Substitutions in a minibinder against a dinoflagellate profilin

The target is profilin from Dinophyceae.

Target sequence: MAEEANWDNTLEEWLITEGFCCAAGLAQGADGMFYAAAPAAEEAGWGIIFKDDHEEDIMQDDDSTKKVTINEPSALKQVAETGSAPASGLWLGGHKYRVVQKDMAFESGEHTFAWILGAMPKKGVHIVRTPNGQIIAALYDEEKSQTSGNCKRVVLAFAEYLAGMGY

Starting binder sequence: SAAEAFRRAARRVEAFRRRLHRQGEYKGNPLAREFAEAAIYFLPLDPFLSTEAKRRRYRRAMGRNIDPDEVLQEVLEEVLRLMAEVQAQ

All structures and binding outcomes described here are computer predictions, not measurements.

The first candidate carries A61Q in helix 3 of the binder. The starting design has no reliable docked position, so Ala61 has no contacts to describe. Computed binding goes up, and this candidate becomes the incumbent. Gln61 rests against the target's Met33, Phe34 and Phe50 and hydrogen bonds to the Phe34 backbone. Glutamine probably helps by reaching a nonpolar patch too distant for alanine while also offering a polar tip.

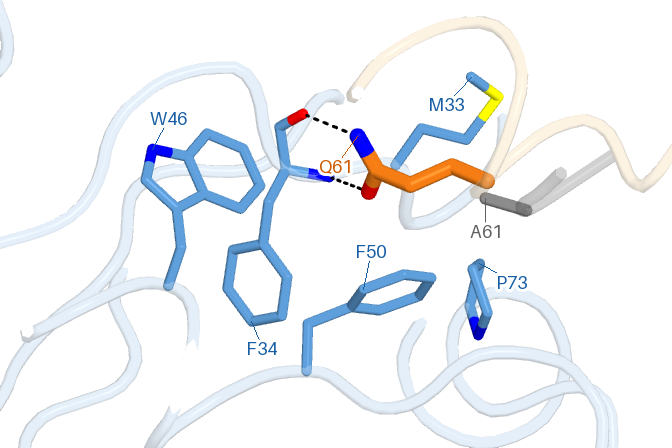
A61Q near the target's Met33, Phe34 and Phe50, with the old side chain in gray, the new one in orange and target residues in blue. Here and below, any dashes link polar atoms that lie close in one sampled model; the text counts only contacts that most of the models share.

Next comes K54R, also in helix 3, where the incumbent's lysine forms a salt bridge with the target's Asp8. The candidate underperforms in silico and no longer docks convincingly. Arginine keeps the positive charge, so its larger, flatter end group may suit this site less well than lysine's compact amine.

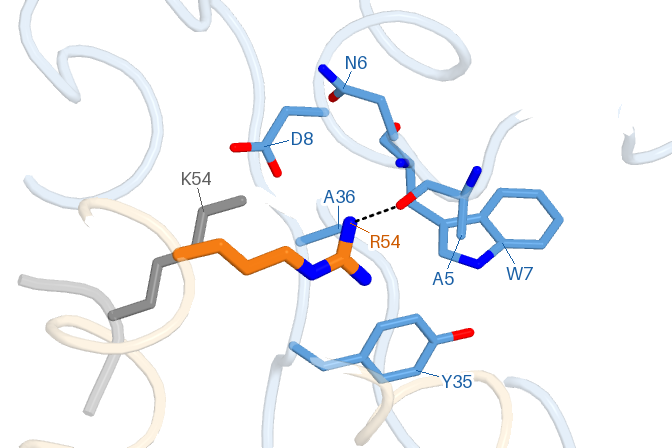
K54R beside the target's Trp7 and Asp8.

E14K in helix 1 is paired with L45K in helix 2. Glu14 only grazes the target's Tyr167, and Leu45 only grazes its Gln28. Computed binding drops sharply, with no dependable pose. Reversing one charge and adding another may disturb an already arginine-rich binder, but neither substitution can be blamed individually.

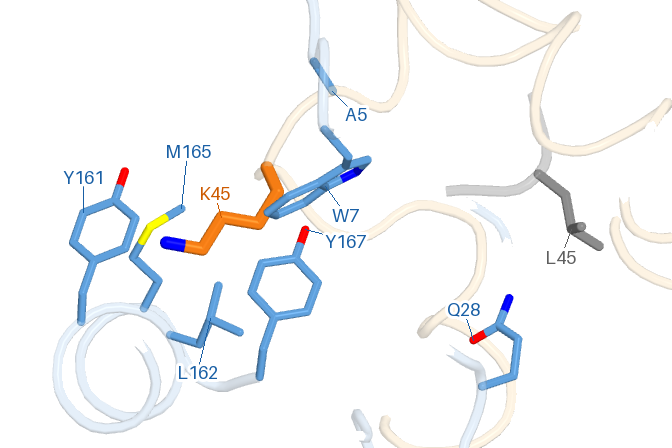
L45K overlaid on the incumbent's pose, near the target's Trp7, Gln28 and Tyr167.

The following candidate combines R17K and P44V. In helix 1, Arg17 hydrogen bonds to the backbone of the target's Met165 and Gly166 and lies against Tyr167. In helix 2, Pro44 sits on the target's Tyr35. The pair underperforms badly in silico, and the docking becomes uncertain. Lysine may fail to reproduce arginine's hydrogen bonds, or branched valine may fit poorly against Tyr35.

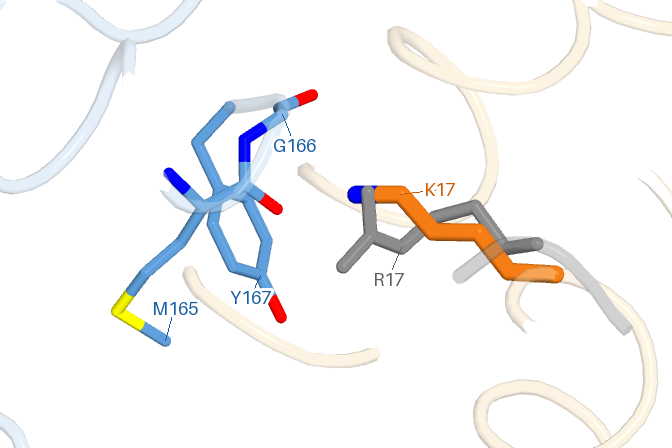
R17K overlaid on the incumbent's pose, beside the target's Met165, Gly166 and Tyr167.

R7A, E14K and P47A are tried together. Arg7 in helix 1 has no lasting contact with the target, Glu14 brushes Tyr167, and Pro47 in helix 2 brushes the target's Ala5. Computed binding falls a long way, and no clear pose emerges. Such faint contacts do not explain the loss, although E14K is common to this candidate and an earlier setback.

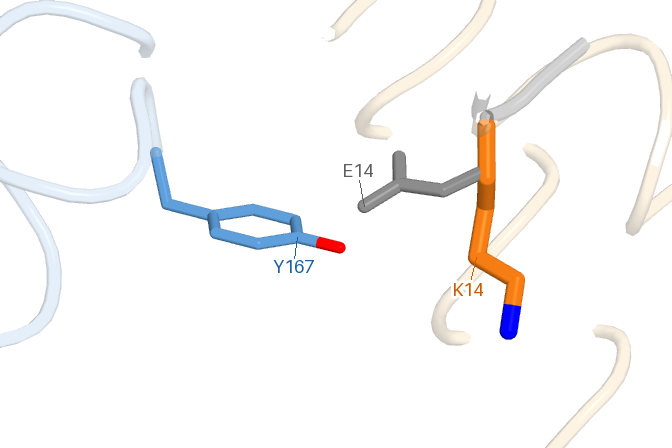
E14K overlaid on the incumbent's pose, next to the target's Tyr167.

Another candidate brings E14S, R33H and Y41D. Glu14 lies at the edge of Tyr167, and Arg33 in helix 2 just reaches the target's Asn132. Tyr41, in the same helix, covers the target's Gln28 and Ala30, hydrogen bonds to Asp31, and uses its own backbone to bond to Gln28. This design heavily underperforms the incumbent in silico and finds no settled position. Y41D is a plausible culprit, since it removes a ring and puts a negative charge near Asp31, but it is not tested alone.

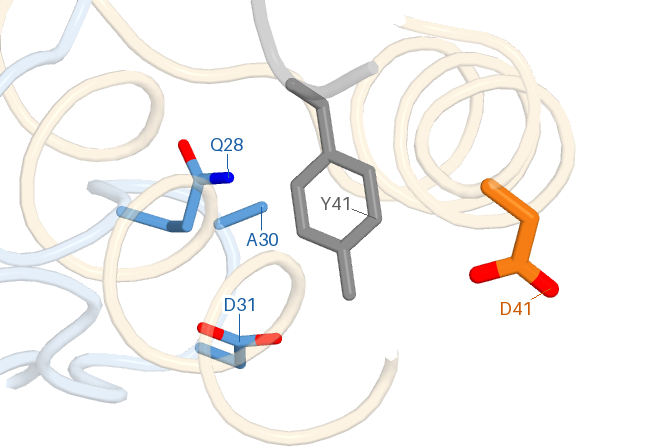
Y41D overlaid on the incumbent's pose, with the target's Gln28, Ala30 and Asp31.

R17L, Y41D and P44H then replace the arginine at the target's C-terminal tail, the tyrosine beside Asp31 and the proline on Tyr35. Computed binding goes down steeply, leaving no trustworthy pose. Leucine cannot make Arg17's side-chain hydrogen bonds, and aspartate may again be repelled by Asp31. With those likely losses, the result says little about histidine at position 44.

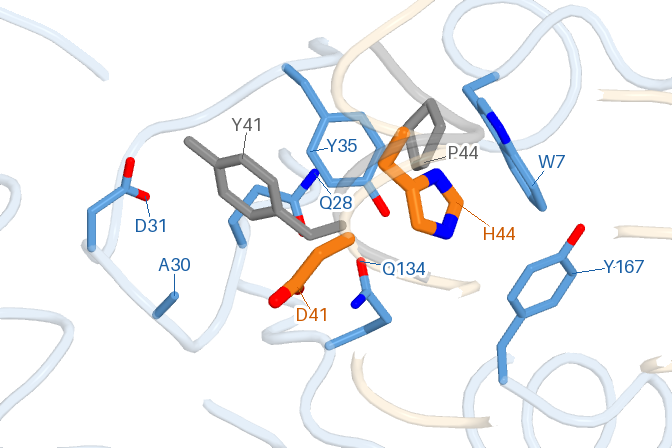
P44H and Y41D among the target's Trp7, Gln28, Asp31, Tyr35 and Gln134.

Y26E changes a binder loop residue that lightly touches the target's Asn132 and Gly166. The candidate underperforms by a wide margin in silico and lacks a credible pose. The contacts offer little explanation, though the tyrosine ring might support the loop between the first two helices.

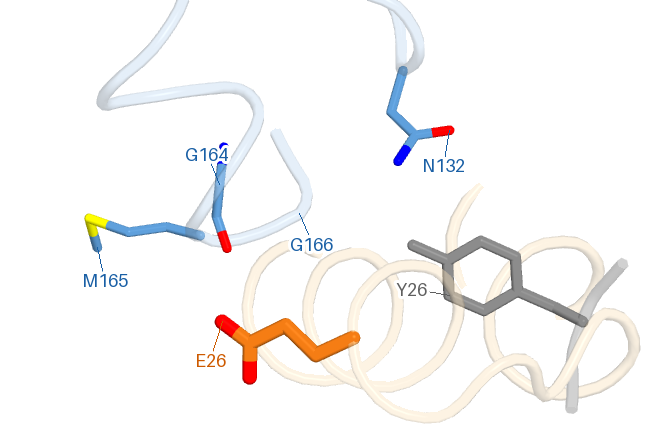
Y26E overlaid on the incumbent's pose, near the target's Asn132 and Gly166.

I40S and M62E come as a pair. Ile40 in helix 2 nestles against the target's Asn132, Gln134 and Tyr167, while Met62 in helix 3 leans on its Met33. Computed binding is much lower, and the binder's placement is unresolved. Serine probably leaves a gap where isoleucine sat, and glutamate brings negative charge near the target's Asp31; either could be responsible.

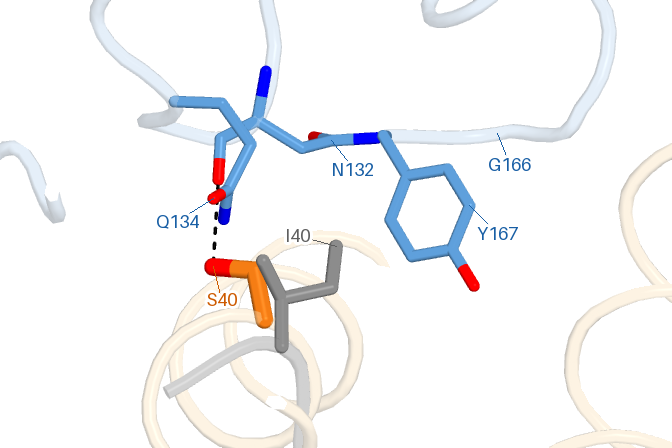
I40S facing the target's Asn132, Gln134 and Tyr167.

E37Q removes the charge from a helix 2 glutamate that has no persistent target contact. In silico, it greatly underperforms the incumbent, with no firm docking. No lost contact accounts for the effect in this sequence background.

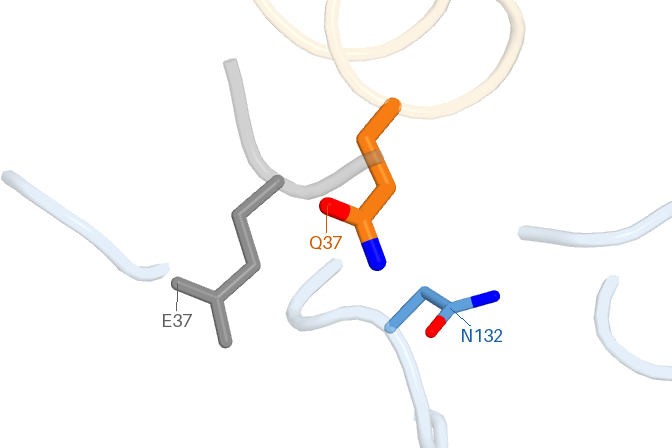
E37Q near the target's Asn132.

R7W and R11K alter two helix 1 arginines, neither of which touches the target consistently. Computed binding declines markedly, and the pose is again indeterminate. The contacts supply no reason, so lying outside the interface does not make a position safe to change.

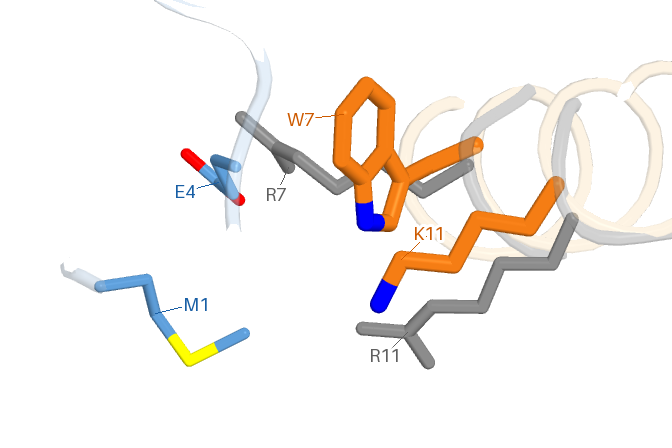
R7W and R11K overlaid on the incumbent's pose, with the target's Met1 and Glu4.

The next candidate joins P47Q and M62R, replacing the proline that skims the target's Ala5 and the methionine that meets its Met33. It outperforms the incumbent in silico and takes its place, adding both substitutions to A61Q. Gln47 lies against the target's Trp7, while Arg62 keeps the Met33 contact and forms a salt bridge with Asp31. Arginine seems apt because its long stem can pack like methionine while its tip pairs with the acid, although the credit cannot be divided. The gain comes despite the binder losing Arg17's bond to Gly166, Gln61's bond to Phe34 and Tyr58's packing on Met33.

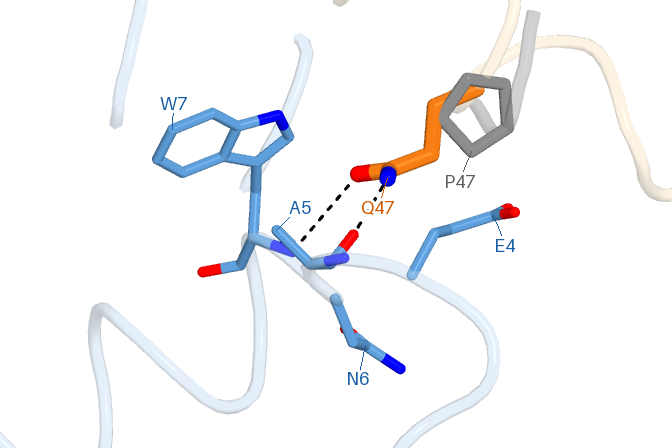
P47Q beside the target's Ala5 and Trp7.

On this incumbent, P44L and Q47L put leucines where the binder meets the target's Tyr35 and Trp7, respectively. Computed binding goes down substantially, and no stable pose is found. Aromatic neighbors might seem to invite leucine, but shape or polarity apparently matters more than added hydrophobicity at one or both positions.

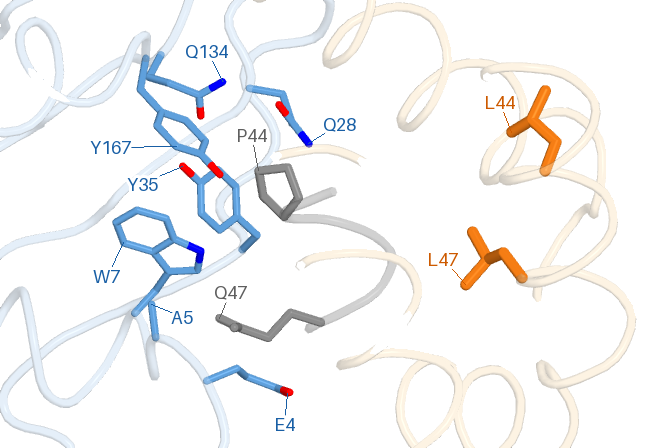
P44L and Q47L overlaid on the incumbent's pose, near the target's Trp7, Tyr35 and Gln134.

R17K now appears alone, at the arginine that bonds to the target's Met165 backbone and rests on Tyr167. The candidate severely underperforms in silico and cannot be placed with confidence. Positive charge is evidently insufficient here. Arginine's flat guanidinium group probably matters, as it can both donate hydrogen bonds and lie against a ring.

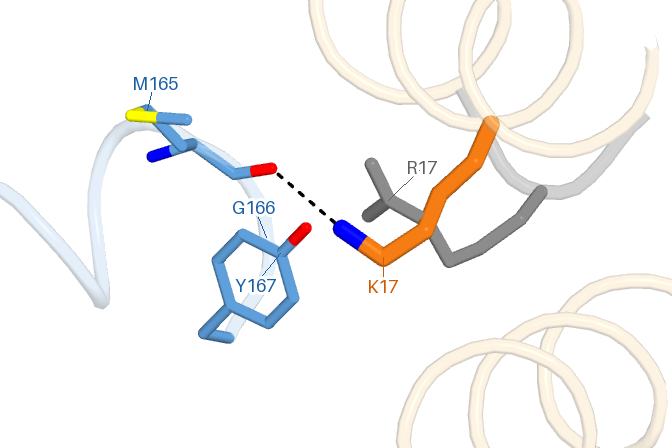
R17K beside the target's Met165, Gly166 and Tyr167.

E37Q, P44H and V75N are combined next. Pro44 contacts the target's Tyr35, whereas Glu37 and Val75, the latter in helix 4, make no regular contact. Computed binding rises strongly, and all three substitutions are kept. His44 fits among the target's Trp7, Tyr35, Gln134 and Tyr167, hydrogen bonding to Tyr35 and Gln134. Gln37 meets Asn132, and Asn75 stays clear of the target. Elsewhere, the binder's Arg33 gains a hydrogen bond to Asn132, and Tyr41 now also packs against Asp31.

A small polar ring suits this mix of aromatic and polar neighbors, making His44 the likeliest contributor, though no candidate isolates it. Its earlier poor showing came alongside R17L and Y41D. E37Q lowered computed binding when tried alone on an earlier incumbent, so its effect may depend on context.

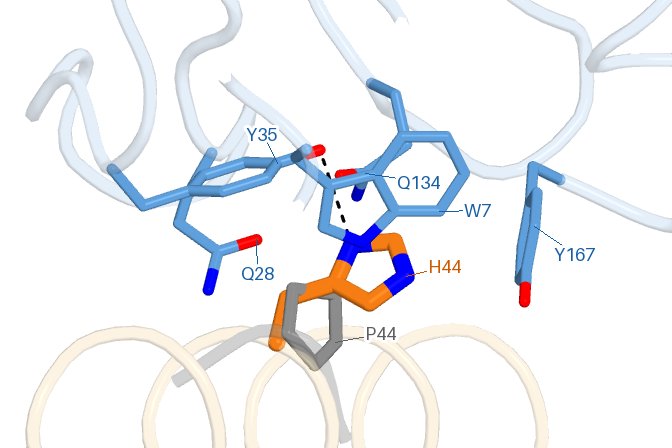
P44H among the target's Trp7, Tyr35, Gln134 and Tyr167.

This candidate is the best overall, carrying E37Q, P44H, P47Q, A61Q, M62R and V75N. It far outperforms the starting design in silico, and its interface is predicted with confidence.

Final binder sequence: SAAEAFRRAARRVEAFRRRLHRQGEYKGNPLAREFAQAAIYFLHLDQFLSTEAKRRRYRRQRGRNIDPDEVLQENLEEVLRLMAEVQAQ

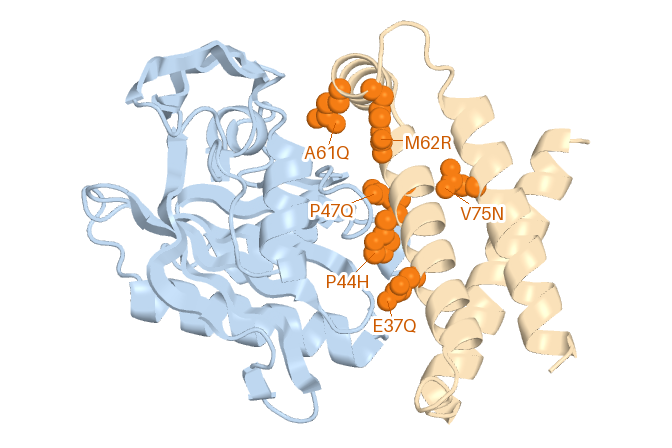
The final complex, with the target in pale blue, the binder in pale orange and side chains that differ from the start as orange spheres.

Against this profilin, the predictions favor a binder that engages the target's C-terminal tail through Arg17 and His21, both hydrogen bonding to exposed backbone. Along helix 2, they favor a polar ring at position 44, with Ile40, Tyr41 and Phe48 supplying bulk; Phe48 lies on the target's Tyr35 and Trp46. Polar Arg33 and Gln37 meet the target's Asn132.

On helix 3, the favored design places Tyr58 and the long side chain of Gln61 on the target's Met33, with Gln61 also reaching Phe50. Positive charges answer the target's acids: Lys54 pairs with Asp8, Arg57 with Glu43, Arg60 with Asp52 and Arg62 with Asp31. His21, Phe48, Arg57, Tyr58 and Arg60 are never varied, so their roles rest on modelled contacts alone.

The predictions argue against exchanging lysine and arginine at positions 17 and 54, and against glutamate in place of Tyr26. More tentatively, since these changes came in groups, they disfavor acids at 41 and 62, serine at 40, aliphatic replacements at 44 and the loss of Glu14.